A helical surface that mixes hydrocarbon side chains with charged and polar ones poses a chemical problem: a binder must cover the greasy parts without stranding polar groups away from water. The site here lay on such a surface of a KEOPS complex subunit from Methanobrevibacter, and the binder was a nanobody. All structures and binding effects below were computed, not measured.

Target sequence: MKIKGKIYLDYKNAESAKLVHDSLEIDNENYLQSELKENKIIYEINNEKLGTFLSTVDDLIASEIVVEKIIEHTDKEKVLYK

Starting nanobody: QVQLQESGGGLVQPGGSLRLSCAASGSISSINLMGWYRQAPGKQRELVAAISSSGSTDYADSVKGRFTISRDNAKNTVYLQMNSLKPEDTAVYYCTAFSQKYYSQYWGQGTQVTVSS

Numbering is sequential along each chain, not by an antibody scheme. Every edit was made to the incumbent, the best nanobody so far.

## Trial 1: Gln100→Arg/Tyr103→Ile

Owing to Gln100→Arg/Tyr103→Ile in CDR3, the predicted complex strengthened. The starting design had no reliable placement. Now Arg100 hydrogen-bonded to the target's Leu24 backbone and Ser63 and formed a salt bridge with its Glu29, while Ile103 lay against target Asp59, Ala62 and Ser63. A long cationic donor plausibly suited this acidic area. The pair entered the incumbent.

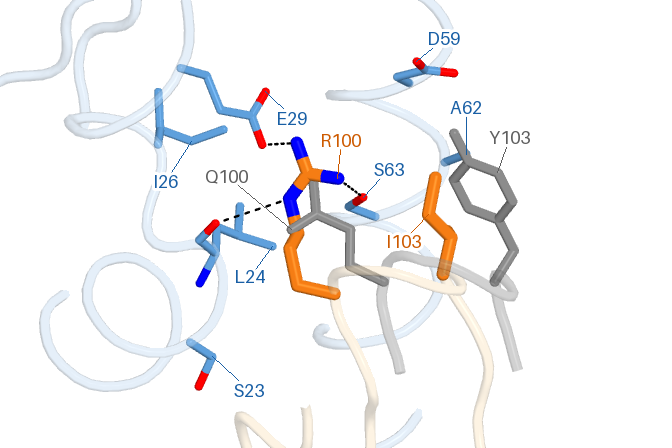
Gln100→Arg/Tyr103→Ile, with old side chains gray, new ones orange, and target residues including Leu24, Glu29 and Ser63 blue. These views use one predicted model apiece and draw its polar contacts as dashes; only those that persist from model to model count as bonds in the text.

## Trial 2: Asn32→Met/Arg100→Trp

After Asn32→Met/Arg100→Trp, the nanobody was predicted to bind far more loosely. Asn32 in CDR1 had touched target Ser23 and hydrogen-bonded to target Glu25. The variant could not be placed reliably, perhaps because hydrophobic residues could replace neither that bond nor the arginine's salt bridge.

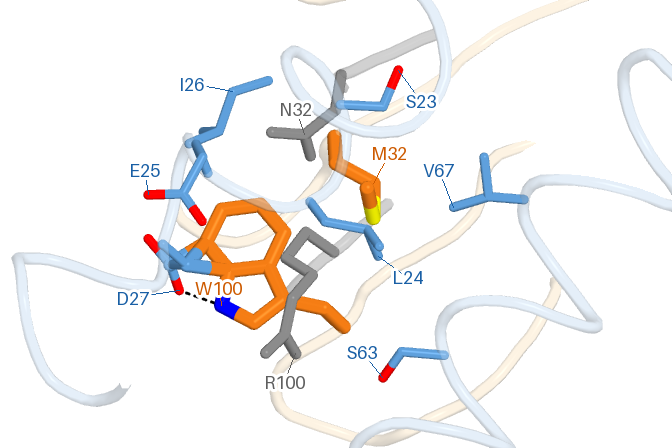
Asn32→Met/Arg100→Trp beside target Ser23, Leu24, Glu25 and Ser63.

## Trial 3: Ser52→His/Ser54→Asn

The computed verdict on Ser52→His/Ser54→Asn was greatly reduced binding. Both CDR2 serines had met target Asp22, Ser54 through a hydrogen bond. Larger side chains may have crowded this approach, and no dependable pose emerged.

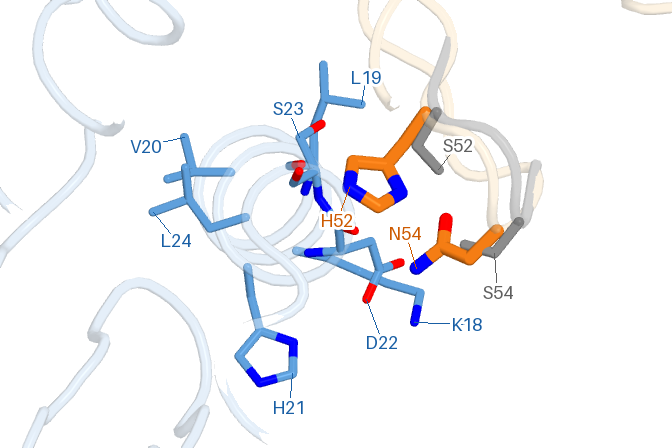
Ser52→His/Ser54→Asn overlaid on the earlier pose, near target Leu19, Asp22 and Ser23.

## Trial 4: Leu33→Ile

In the presence of Leu33→Ile, modelled binding appeared diminished. Leu33 in CDR1 had rested against target Leu19, Ser23 and Ile70, whereas its isomer left the pose uncertain. Shape, beyond hydrophobicity alone, seemed to matter.

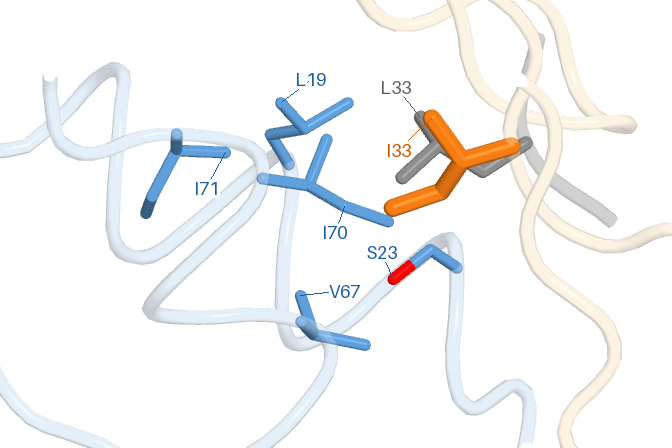
Leu33→Ile among target Leu19, Ser23 and Ile70.

## Trial 5: Asp58→Ile

Owing to Asp58→Ile in CDR2, the modelled complex strengthened greatly. A hydrogen bond to target His73 gave way to packing against target Glu15, Ser16 and Leu19. Isoleucine probably helped by covering the leucine and removing a negative charge near the glutamate.

Binder Lys64 also gained a salt bridge to target Glu15, and binder Asn32 gained hydrogen bonds to the target's Ser23 backbone and Asp27, although binder Ser54 lost its bond to target Asp22. This variant became the incumbent.

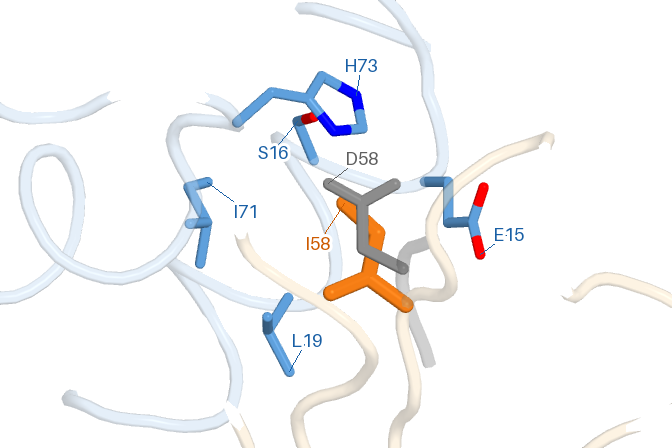
Asp58→Ile with target Glu15, Ser16, Leu19 and His73.

## Trial 6: Phe98→Ile/Arg100→Asn

After Phe98→Ile/Arg100→Asn, far looser binding was expected. The Phe98 ring in CDR3 had spanned target Leu24, Ser63, Val66, Val67 and Ile70, and Arg100 by now paired with target Asp59. Shrinking both, and removing the charge, left no trustworthy pose.

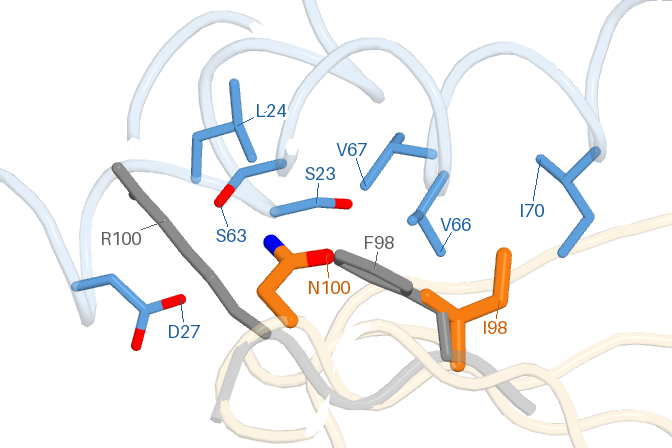
Phe98→Ile/Arg100→Asn near target Leu24, Ser63, Val66 and Ile70.

## Trial 7: Leu33→Met

The predicted verdict on Leu33→Met was reduced binding. Methionine kept leucine's contacts with target Leu19 and Ile70 and also reached target Ser23 and Val67, so the contacts did not explain the decline. Immobilizing a more flexible chain may have carried a cost.

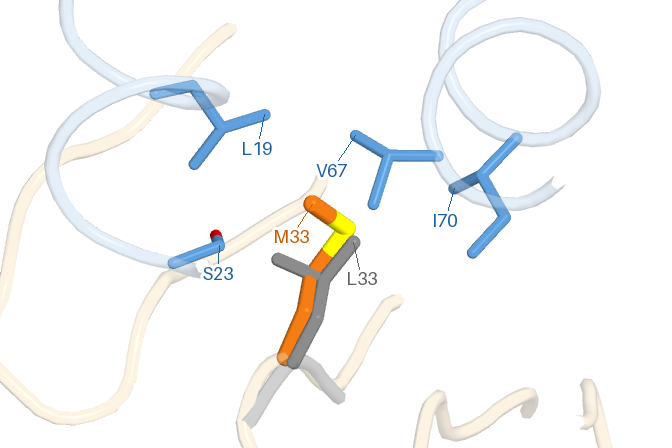
Leu33→Met among target Leu19, Ser23, Val67 and Ile70.

## Trial 8: Asn32→Phe

With Asn32→Phe present, computed binding appeared sharply diminished. Asparagine had hydrogen-bonded to the target's Ser23 backbone and Asp27. A bulky ring can make neither bond, which may explain why the variant found no convincing pose.

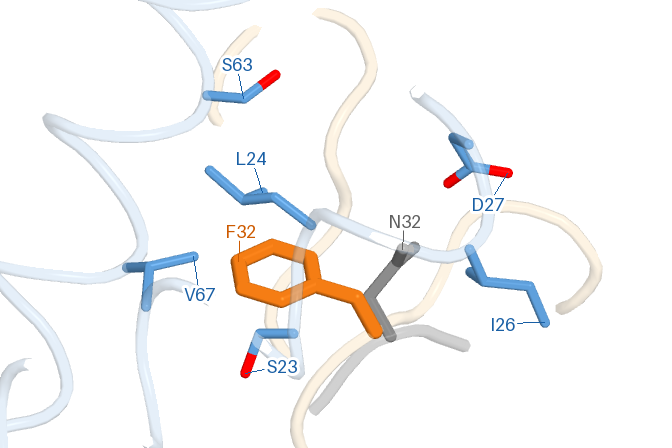
Asn32→Phe overlaid on the earlier pose, beside target Ser23, Ile26 and Asp27.

## Trial 9: Ser52→Thr/Phe98→Ala

Owing to Ser52→Thr/Phe98→Ala, the predicted complex weakened severely, and its geometry became uncertain. Alanine presumably uncovered the target's hydrophobic patch around Val66, Val67 and Ile70, though threonine's added methyl beside target Asp22 could also have contributed.

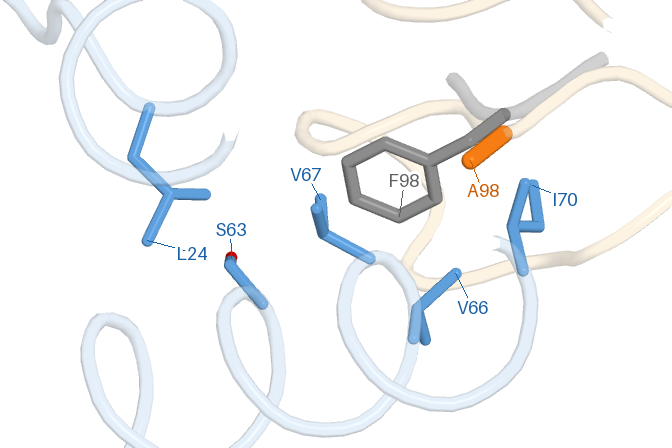
Phe98→Ala with target Leu24, Val66, Val67 and Ile70.

## Trial 10: Phe98→Asn/Arg100→Asn

After Phe98→Asn/Arg100→Asn, the nanobody was expected to bind much more loosely. No reliable placement remained. Short, neutral amides seemed poor substitutes for a ring on the target's valines and a cation at its Asp59.

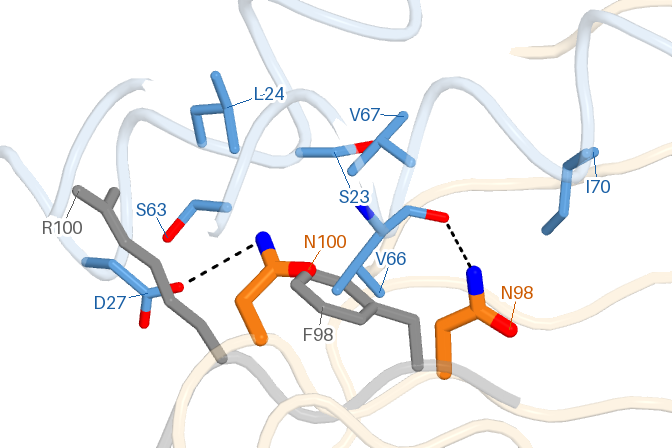
Phe98→Asn/Arg100→Asn near target Leu24, Asp27, Ser63 and Val67.

## Trial 11: Leu33→Ile/Ile58→Met

The modelled verdict on Leu33→Ile/Ile58→Met was much reduced binding. Binder residue 33 exchanged target Leu19 and Ile70 for Ser23 and Val67, while Met58 kept isoleucine's partners and added target Ile71. Trial 4 suggested that Ile33 bore part of the cost, but Met58 was never tested alone.

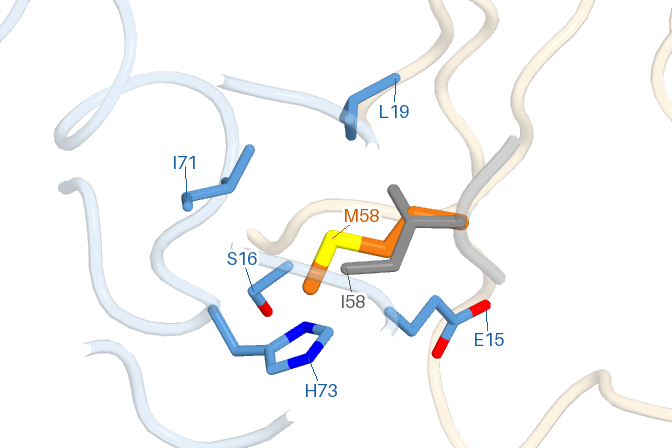
Ile58→Met beside target Glu15, Ser16, Leu19 and Ile71.

## Trial 12: Ser56→Gly/Phe98→Gln

In the presence of Ser56→Gly/Phe98→Gln, predicted binding appeared greatly diminished, with no credible pose. Ser56 in CDR2 had touched target Lys18 and Leu19 and hydrogen-bonded to target Asp22. Losing its hydroxyl, offering an amide to the hydrophobic patch, or both may have been responsible.

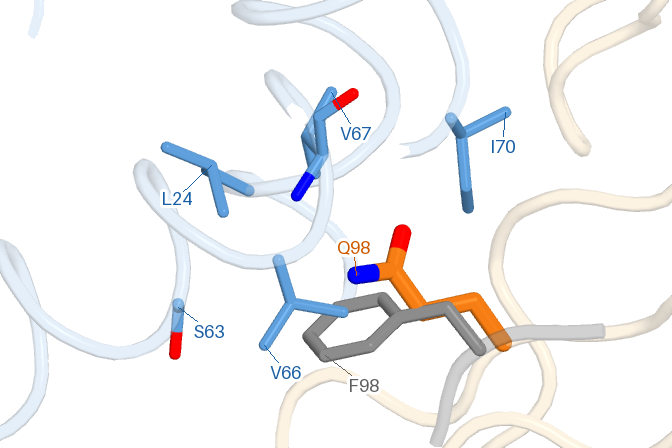
Phe98→Gln with target Leu24, Val66, Val67 and Ile70.

## Trial 13: Arg100→Asn

Owing to Arg100→Asn alone, the computed complex weakened. Asparagine retained the hydrogen bonds to the target's Leu24 backbone and Ser63, but lost the bond to its Asn28 and the salt bridge with its Asp59. Binder Asn32 also switched from target Asp27 to Glu25. Arginine's reach and charge therefore seemed valuable.

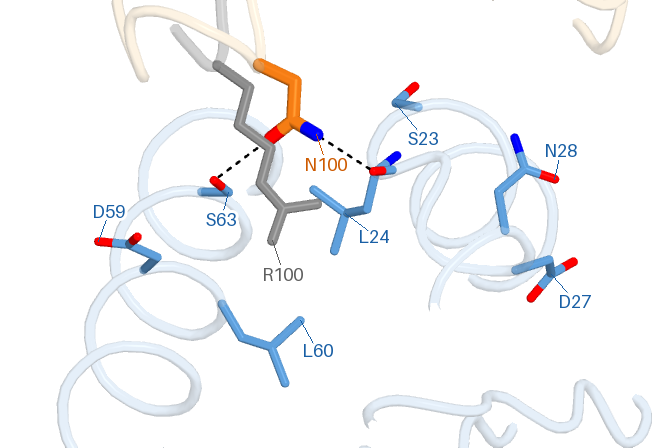
Arg100→Asn among target Leu24, Asn28, Asp59 and Ser63.

## Trial 14: Leu33→Lys/Gln105→Ala

After Leu33→Lys/Gln105→Ala, far looser binding was predicted. Both original residues had leaned on target Ile70, and the variant lacked a dependable pose. Lysine probably brought an unpaired charge into hydrophobic surroundings, while alanine offered less packing surface in CDR3.

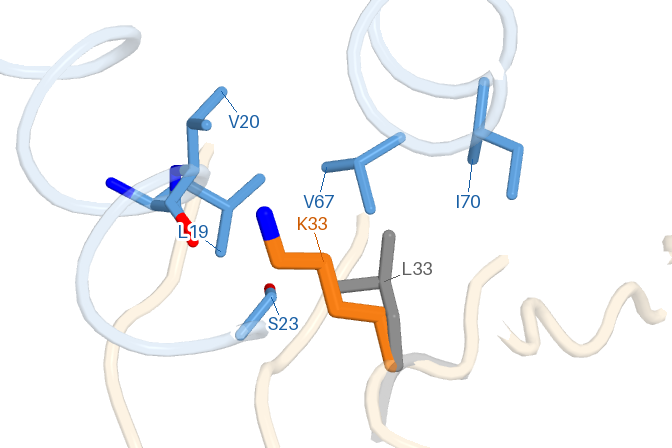
Leu33→Lys overlaid on the earlier pose, near target Leu19, Val67 and Ile70.

## Trial 15: Ala50→Val/Ser53→Val

The computed verdict on Ala50→Val/Ser53→Val in CDR2 was improved binding. Ala50 had only grazed target Leu19, whereas Val50 packed against it. Val53 reached target Ile26, where serine had lacked a steady partner.

The added hydrophobic contact apparently outweighed losses that included binder Lys64's salt bridge and binder Tyr37's hydrogen bond to the target's Lys69 backbone. Both valines entered the incumbent, their separate contributions unknown.

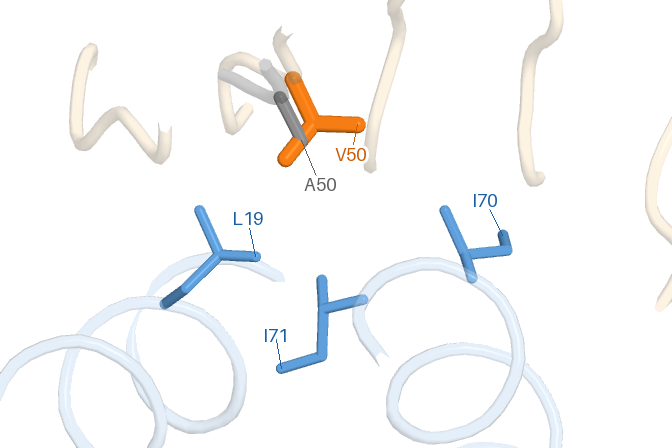
Ala50→Val beside target Leu19, Ile70 and Ile71.

## Trial 16: Phe98→Leu

With Phe98→Leu present, modelled binding appeared sharply diminished. Leucine still touched target Val66 and Val67 but no longer reached target Ser63 or Ile70. This single edit suggested that the patch called for the ring's breadth as well as its hydrophobicity.

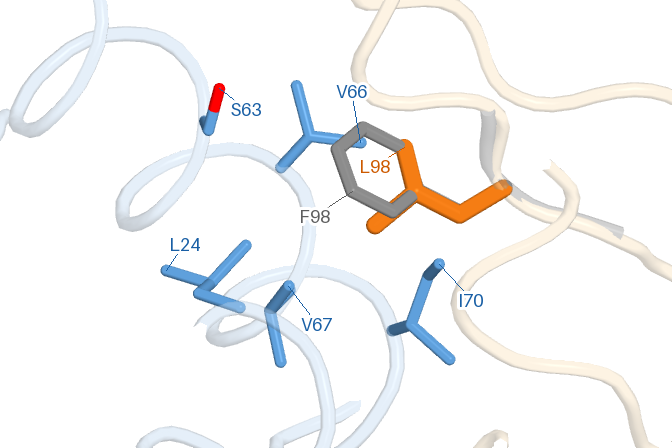
Phe98→Leu with target Ser63, Val66, Val67 and Ile70.

## Best design and target preferences

The best design came from trial 15 and carried Ala50→Val/Ser53→Val/Asp58→Ile/Gln100→Arg/Tyr103→Ile. Its predicted binding far exceeded that of the start, and its interface was modelled with confidence.

Final nanobody: QVQLQESGGGLVQPGGSLRLSCAASGSISSINLMGWYRQAPGKQRELVAVISVSGSTIYADSVKGRFTISRDNAKNTVYLQMNSLKPEDTAVYYCTAFSRKYISQYWGQGTQVTVSS

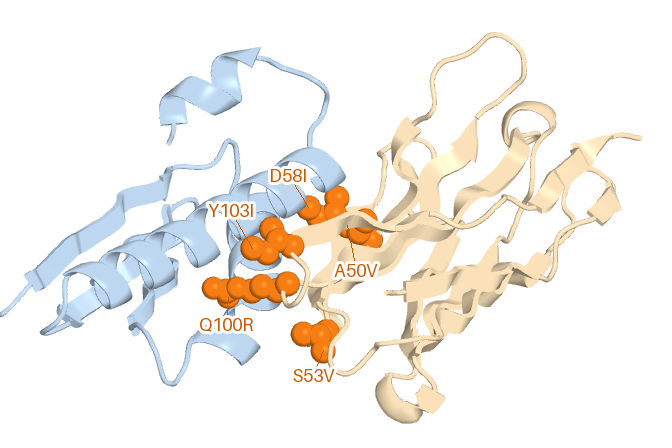
The whole final complex, with the target pale blue, the binder pale orange and side chains differing from the start as orange spheres.

The predictions favored closely fitted hydrophobic cover. Binder Phe98 spanned the target's Val66, Val67 and Ile70, while binder Leu33, Val50 and Ile58 converged on target Leu19. Binder Val53, Ile103 and framework Leu47 extended the cover to target Ile26, Ala62 and Ile71, respectively.

Around this core they favored matched polar groups on the binder: small serines at 52 and 56 beside target Asp22, Asn32 bonding to the target's Ser23 backbone and Asp27, and a long, positive Arg100 reaching target Asn28 and Asp59.

They disfavored smaller residues at binder position 98, reshaping Leu33, an acid at 58, an aromatic ring at 32 and a short neutral residue at 100. Charge at 33 and added bulk at 52 and 54 also looked unfavorable, although these were tried only in paired edits.